# Designing a minibinder for a Mesorhizobium DUF6647 protein

The binder covers a largely helical surface, bordered by short loops and the start of the target's chain. The target is a DUF6647 domain-containing protein from an unclassified Mesorhizobium, possibly just one domain of it. Everything said here about structure and binding comes from computation, and nothing has been measured.

Target sequence: MKMSDRSQPAALMAIAVWLSSELGLPSIEEPPAVSFVPARRMAGLRFRDVAADRWNSSPNFASPDNVGKQPTVIAIYDDEARTIFLPEGWTGGTPAELSVLVHELVHHVQTVAGLKFACAEEREKAAFEAQERWLALFGSDLLKEFELDPFTLLVRTNCLY

Starting minibinder, 63 residues: QNKMEQFGDKQRLYTKTVKKIIKENPGKSLDEVLEIVAKELKKRGASKSIIAVQLIFVTITLD

Structure prediction before any mutation:
Amino acid sequence: MKMSDRSQPAALMAIAVWLSSELGLPSIEEPPAVSFVPARRMAGLRFRDVAADRWNSSPNFASPDNVGKQPTVIAIYDDEARTIFLPEGWTGGTPAELSVLVHELVHHVQTVAGLKFACAEEREKAAFEAQERWLALFGSDLLKEFELDPFTLLVRTNCLY
Amino acid sequence: QNKMEQFGDKQRLYTKTVKKIIKENPGKSLDEVLEIVAKELKKRGASKSIIAVQLIFVTITLD
């Protein structure tokens, strides 16, 4: 199953309501656009969003897919275009795949609300928290699902660098 | 197998109710089903967060 163009805005808005309820994030009036690109083209997109590029070493969001290969970049939010870029093959059919969408939707909310951050890692903190709370609904956790090292997550979510 | 049906106990309880609502309202639009689900879950004391999650799954299920 894949979210249709027609159901996409409703699903994104419902996730945004959930984010507001869970993390106290500001409400939004419009969802971001979603665009699908080949997985190898995702790396080129990271040039425009440096914070998202730190995902290529650890955020193997394809772990739930378990296809034997791990793409370097799973998803990106482009602040300027207000667009979530997802790899072709993403369907939203698993909690892990949806958690990636949840993560990027946090960045859309942050952008629309004009929230400011001391560093790129601080911006990521709420996105990872939302992703983890989403996975907890399914009895999963972020570190296990995506084979993340706890120290790497700490570095990715704090302005220690 | 859709992992969204592997909810923890709290969501799993409401998922049964939601599936029943969908089954009992086959001719209704997405918006109509969403309203029925939201109203019924609120009546049962579900939190806003639980309701939002269930509405996401209704939307995905019904297109």
């Amino acid at each position: 199953m894949k979210m249709s163009d027609r159901s996409q805005p409703a699903a994104l808005m419902a996730i945004a309501v959930w984010l507001s309820s869970e993390l106290g994030l500001p409400s939004i009036e419009e969802p971001p656009a979603v665009s699908f690109v080949p997985a190898r083209r995702m790396a080129g997109l990271r040039f425009r969003d440096v914070a998202a590029d730190r995902w290529n070493s650890s955020p193997n969001f394809a772990s739930p897919d378990n296809v034997g290969k791990q793409p370097t970049v799973i998803a990106i939010y482009d602040d300027e275009a207000r667009t979530i870029f997802l790899p072709e093959g993403w369907t939203g059919g698993t909690p892990a795949e949806l958690s990636v969408l949840v993560h990027e939707l946090v960045h859309h909310v942050q952008t629309v609300a004009g929230l400011k951050f001391a560093c790129a890692e601080e911006r990521e903190k709420a996105a990872f928290e939302a992703q983890e709370r989403w996975l907890a609904l399914f009895g999963s956790d972020l570190l296990k699902e995506f084979e993340l090292d706890p120290f790497t997550l700490l570095v990715r979510t704090n302005c220690l660098y | 197998q859709n992992k969204m049906e592997q909810f923890g106990d709290k969501q799993r309880l409401y998922t049964k109710t939601v599936k029943k609502i969908i089954k009992e309202n086959p001719g209704k639009s997405l918006d109509e089903v969403l309203e029925i689900v939201a109203k019924e879950l609120k009546k049962r004391g579900a939190s806003k967060s639980i309701i939002a999650v269930q509405l996401i799954f209704v939307t995905i299920t019904l297109d």

Each candidate makes replacements in the parent, the best binder so far, and is compared with it. The parent changes only when a candidate improves on it.

## The edges of the interface

With glutamate in place of Gln6 and valine in place of Gln11, is the binder expected to keep, gain or lose binding?

Prediction: likely to lose it. These glutamines only graze the target's Phe138 and Leu137, respectively, yet the candidate has no reliable bound structure. Such light contacts do not explain the loss, and neither replacement can be singled out.

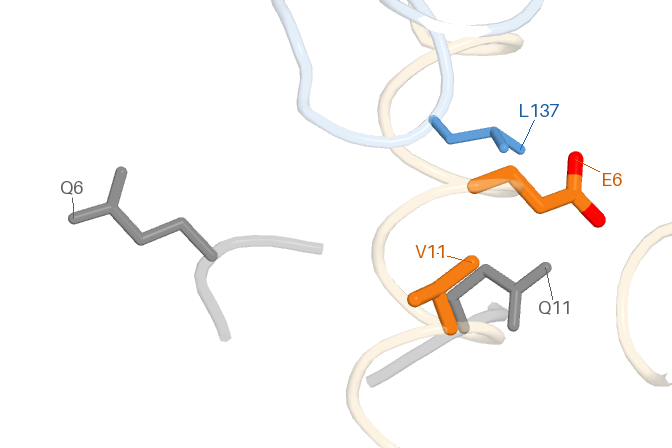
Glutamate 6 and valine 11 overlaid on the parent's pose near target Leu137, with old side chains gray, new ones orange and target residues blue. In every panel, a dashed line is a polar contact in that particular model; the description keeps to bonds found in a majority of the models.

Does asparagine in place of Thr59 compromise binding?

Prediction: yes. Thr59, in the binder's third helix, rests against the target's Ser7, Ala10 and Ala11, while the candidate cannot be placed with confidence. Asparagine lacks threonine's methyl group, and its polar amide probably suits the alanines poorly.

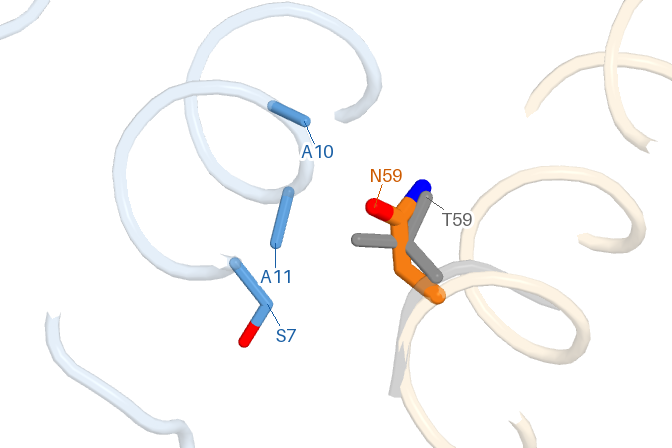
Asparagine 59 overlaid on the parent's pose beside target Ser7, Ala10 and Ala11.

What would you expect from phenylalanine in place of Asn2?

Prediction: stronger binding, probably. Asn2, in the binder's opening loop, has no lasting contact. The ring reaches the target's Gly93, Thr94, Pro95, Leu98 and Trp134, and covering this largely nonpolar patch seems to outweigh the contact lost between binder Phe57 and target Phe138. Phe2 is carried forward.

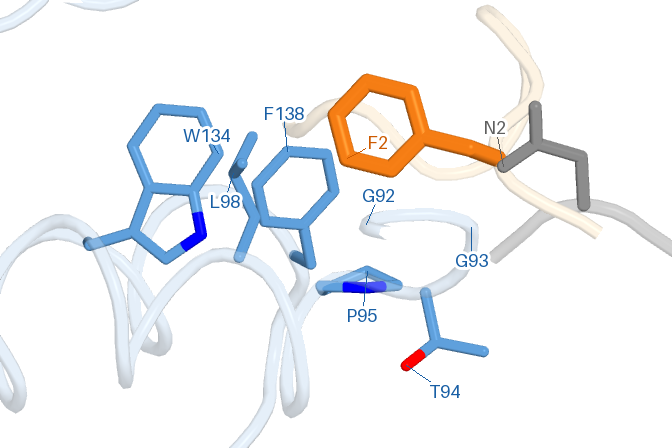
Phenylalanine 2 with target Gly93, Thr94, Pro95, Leu98, Trp134 and Phe138.

## The middle of helix 3

Should leucine in place of Ile56 keep, gain or lose binding?

Prediction: likely to gain it. Both side chains meet the target's Ile15 and Trp134, but leucine trades Ala14 for Ala11, while binder Phe2 loses touch with Trp134. Leucine branches farther from the backbone and favors helices, and either property may help. Leu56 joins the parent.

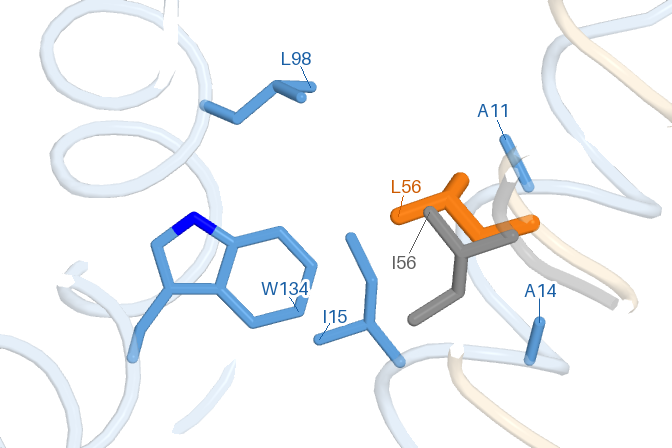
Leucine 56 among target Ala11, Ala14, Ile15, Leu98 and Trp134.

Do alanine in place of Ser49 and phenylalanine in place of Ala52 compromise binding?

Prediction: yes, severely, with no dependable pose. Ser49 hydrogen-bonds to the target's Trp18 and Glu22, with a backbone bond to Ser21, and Ala52 sits against Val17 and Trp18. Losing the hydroxyl, crowding a tight space with a ring, or both could be responsible.

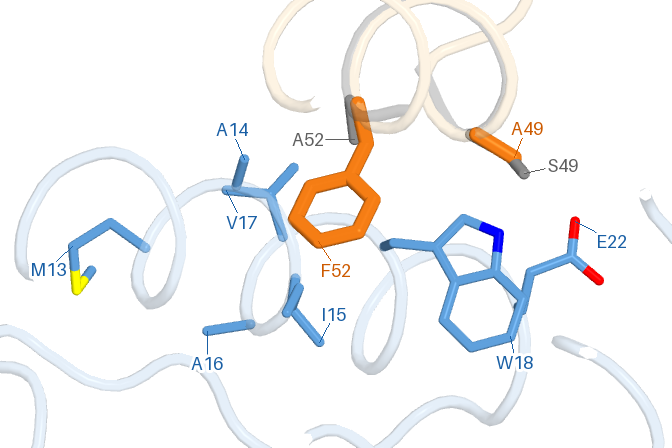
Alanine 49 and phenylalanine 52 overlaid on the parent's pose near target Val17, Trp18 and Glu22.

What would you expect from tyrosines in place of Ala52 and Val53?

Prediction: much weaker binding, and no convincing complex. Both original residues lie against the target's Trp18, and Val53 also meets Leu137. Large rings probably hold the helix away from this surface, though position 52 is never changed alone.

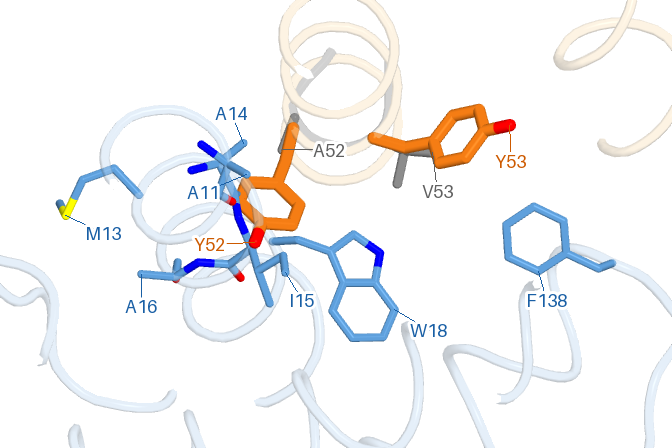
Tyrosines 52 and 53 overlaid on the parent's pose near target Ala14, Ile15, Trp18 and Phe138.

## Helix 3 and its surroundings

With tyrosine in place of Phe7, glycine in place of Thr59 and lysine in place of Asp63, is binding kept, gained or lost?

Prediction: likely lost, by a wide margin, with the pose uncertain. In the parent, Phe7 meets the target's Phe138, Thr59 meets Ser7 and Ala11, and Asp63 hydrogen-bonds to Ser4 and Ser7. The candidate adds a hydroxyl at a nonpolar contact, removes a side chain from the helix and reverses a charge. Any of these could matter.

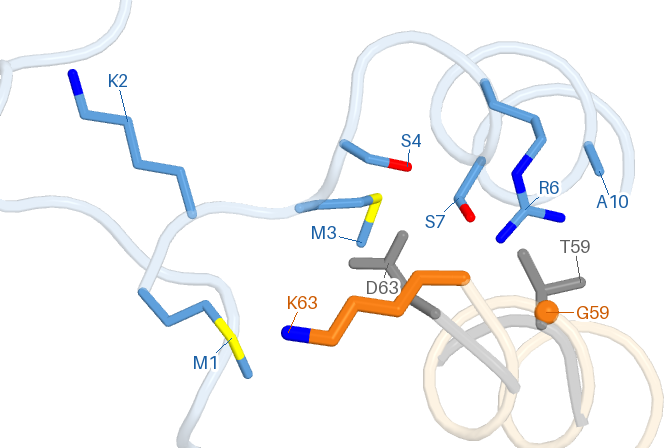
Lysine 63 and glycine 59 overlaid on the parent's pose near target Met3, Ser4, Ser7 and Ala10.

Do leucine in place of Gln11 and asparagine in place of Leu56 compromise binding?

Prediction: yes, greatly, and no trustworthy pose emerges. Gln11 only brushes the target's Leu137, whereas Leu56 nestles among Ala11, Ile15 and Trp134. An amide in that oily site is the likelier cause, although it is not isolated.

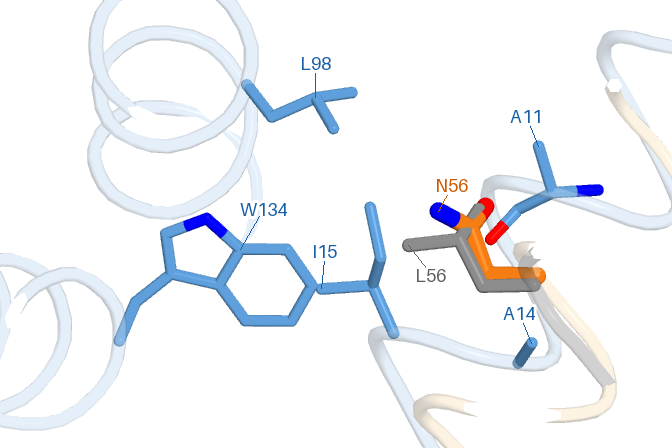
Asparagine 56 overlaid on the parent's pose among target Ala11, Ile15 and Trp134.

What would you expect from valine in place of Leu55?

Prediction: roughly unchanged binding. Leu55 has no persistent target contact and valine just skims the target's Ala14, suggesting a peripheral position. Binder Ser49 loses its hydrogen bond to Trp18 without evident cost. The parent keeps Leu55.

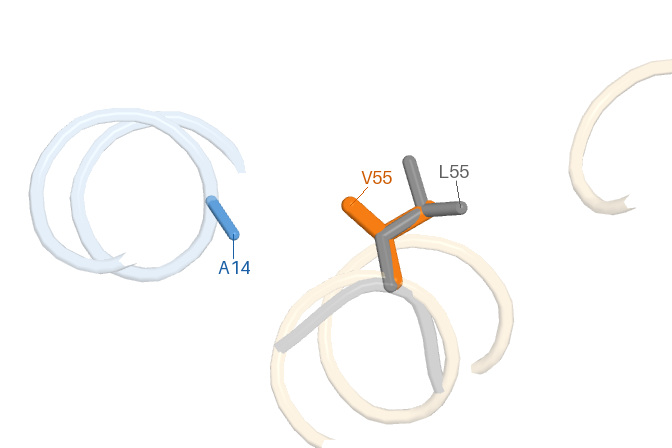
Valine 55 beside target Ala14.

Should threonine in place of Leu34 and histidine in place of Asp63 keep, gain or lose binding?

Prediction: likely a heavy loss, leaving the pose unresolved. Leu34, in the binder's second helix, scarcely reaches the target's Ala10. Histidine may fit poorly where aspartate bonds to Ser4 and Ser7, but threonine could also disturb the binder's own fold.

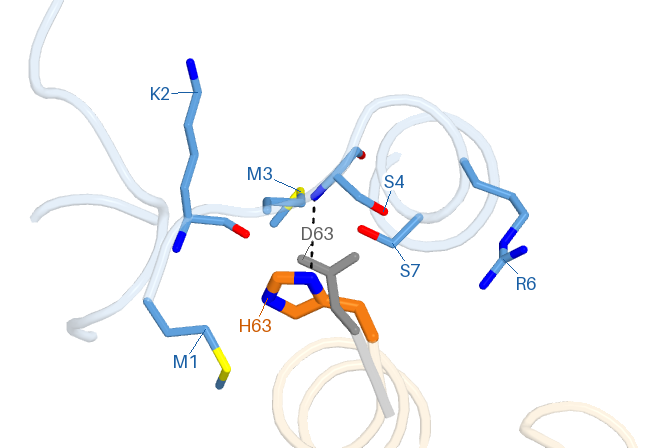
Histidine 63 near target Lys2, Met3, Ser4, Arg6 and Ser7.

Do phenylalanines in place of Leu34 and Lys48, with lysine in place of Ile60, compromise binding?

Prediction: yes, sharply, with no credible bound arrangement. Leu34 and Lys48 only graze the target's Ala10 and Ser21, respectively, while Ile60 leans on Leu98. A charge against that leucine is plausibly costly, though the new rings may contribute.

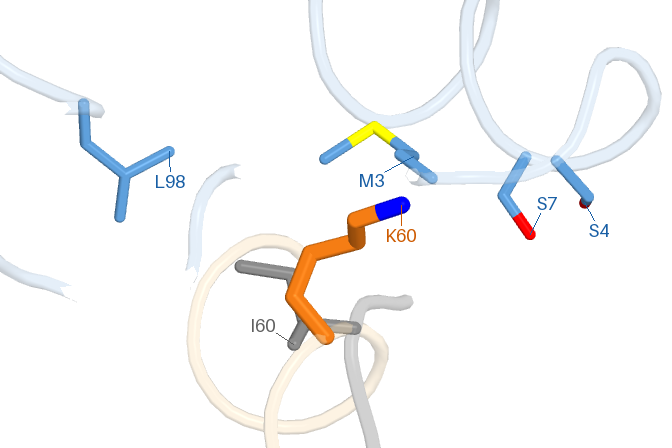
Lysine 60 overlaid on the parent's pose near target Met3, Ser4, Ser7 and Leu98.

What would you expect from isoleucine in place of Leu56, asparagine in place of Phe57 and lysine in place of Ile60?

Prediction: far weaker binding, without a reliable pose. Isoleucine undoes an earlier gain beside the target's Ile15 and Trp134. Phe57 has no stable target contact in the parent, but may support the fold. Lysine again replaces the partner of target Leu98, which adds to the suspicion without settling it.

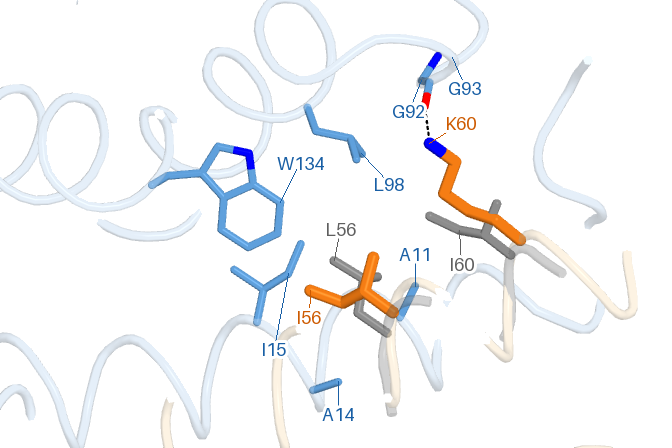
Isoleucine 56 and lysine 60 with target Ala11, Ile15, Leu98 and Trp134.

## The binder's C-terminal end

Is glutamine in place of Asp63 expected to keep, gain or lose binding?

Prediction: likely to lose a great deal. Glutamine still touches the target's Met3, still hydrogen-bonds to Ser4 and Ser7, and adds a bond to the backbone of Lys2, so the contacts do not explain the drop. Aspartate's short reach or negative charge may matter, which would also fit the histidine and lysine candidates.

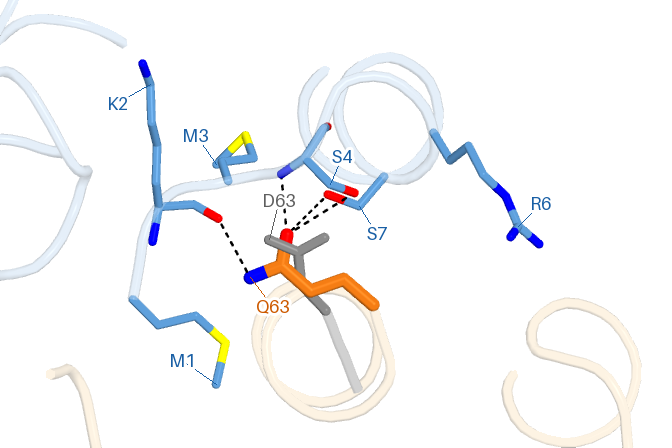
Glutamine 63 with target Lys2, Met3, Ser4, Arg6 and Ser7.

Does glutamate in place of Leu62 compromise binding?

Prediction: yes, badly. Leu62 lightly touches the target's Arg6, and glutamate forms no lasting salt bridge or other target contact. So small a change at the interface hardly accounts for the result; leucine may instead help hold the binder together.

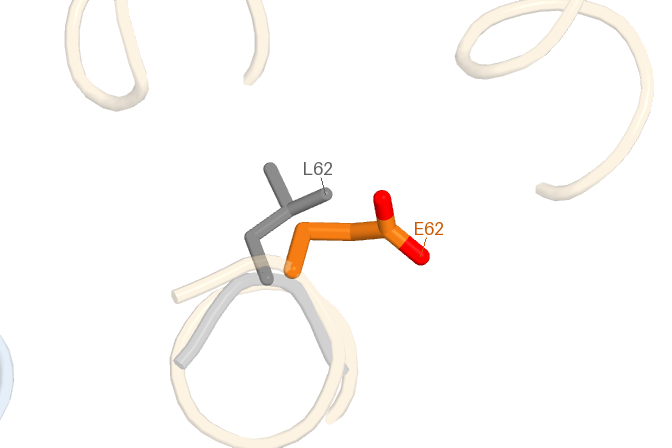
Glutamate 62, with no target residue close enough to be drawn.

## The rim of the target's site

What would you expect from serine in place of Gln1 and leucine in place of Ile60?

Prediction: stronger binding, probably. Gln1 brushes the target's Met1 and Gly93, and serine only Gly93. Leu60 keeps the contact with Leu98 and also reaches Met3, while binder Ser49 loses its bond to Trp18. The broader nonpolar contact is a plausible explanation, but serine may share the credit. Both replacements carry forward.

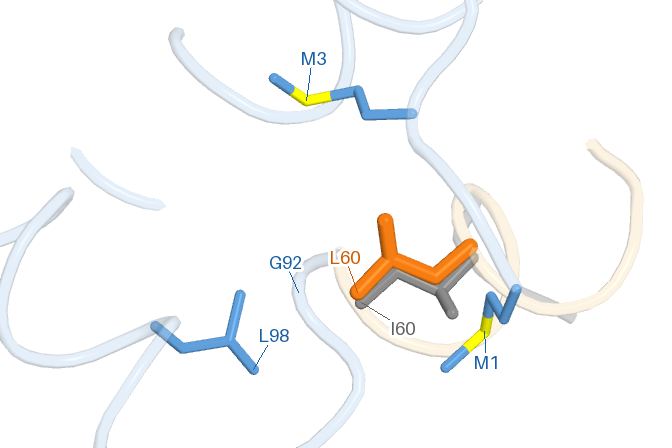
Leucine 60 with target Met1, Met3, Gly92 and Leu98.

Should methionine in place of Leu34 keep, gain or lose binding?

Prediction: likely to keep it. Methionine, flexible and similarly nonpolar, settles more firmly against the target's Ala10. Binder Leu30 gains contact with target Ser7 as Thr59 loses it, and Ser49 regains its bond to Trp18. These shifts bring no clear advantage, so Leu34 stays.

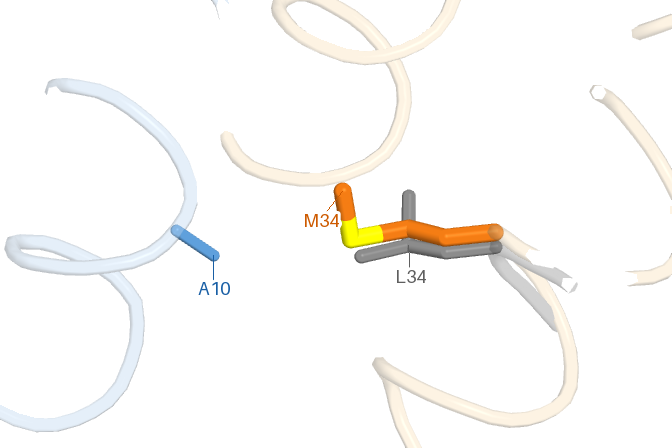
Methionine 34 beside target Ala10.

Do glycine in place of Gln6, leucine in place of Phe7 and aspartate in place of Gly8 compromise binding?

Prediction: no, they improve it. Gln6 and Phe7 both rest on the target's Phe138. Now Gly6 skims Leu137, Phe138 and Gly139, and Leu7 meets both Leu137 and Phe138. Asp8 retains the backbone-to-backbone hydrogen bond with Leu137 and also lies against that residue, and binder Ser49 bonds to Trp18 again. The loop may fit this edge more closely, though no single replacement can be credited. All three are kept.

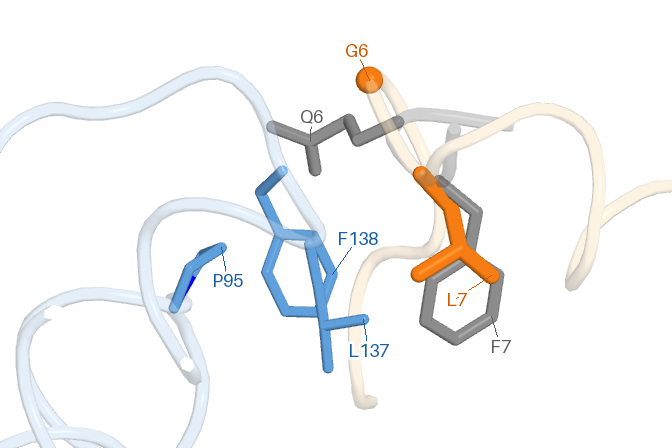
Glycine 6 and leucine 7 near target Pro95, Leu137 and Phe138.

## What the target wants from a binder

The best design carries Ser1, Phe2, Gly6, Leu7, Asp8, Leu56 and Leu60. Its interface is modelled with confidence, and its predicted binding is far better than that of the starting design.

Final sequence: SFKMEGLDDKQRLYTKTVKKIIKENPGKSLDEVLEIVAKELKKRGASKSIIAVQLLFVTLTLD

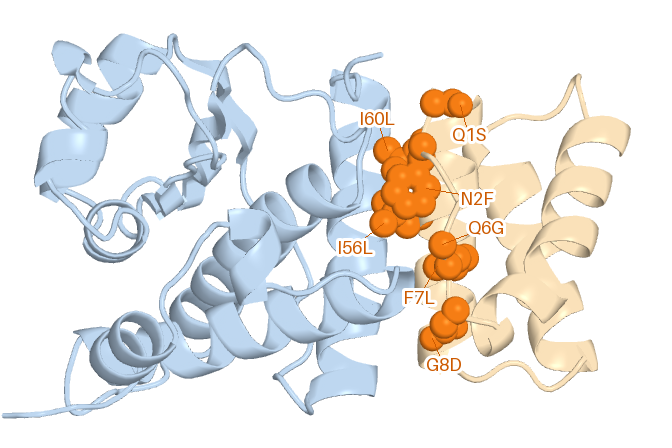
The final complex, with the target pale blue, the binder pale orange and side chains that differ from the start as orange spheres.

The predictions favor a third helix with a nonpolar center and polar ends. In the center, binder Leu56 meets the target's Ala11, Ile15 and Trp134, and Leu60 meets Met3 and Leu98. Compact Ala52 and Val53 lie against target Trp18, and Thr59 covers Ser7, Ala10 and Ala11. At the ends, binder Ser49 bonds to target Trp18, Ser21 and Glu22, and Asp63 to Ser4 and Ser7.

In the binder's opening loop, they favor phenylalanine at position 2, which ends up against target Leu98 and Phe138, and a nonpolar residue at 7 against Leu137 and Phe138. The backbone at position 8 should stay bonded to target Leu137.

They argue against asparagine at binder position 59, glutamate at 62 and glutamine at 63, each tried alone. Less certainly, since these come with other replacements, avoid large rings at 52 and 53, polar or charged side chains at 56 and 60, and histidine or lysine at 63. Valine at 55 and methionine at 34 appear tolerated, with no predicted gain.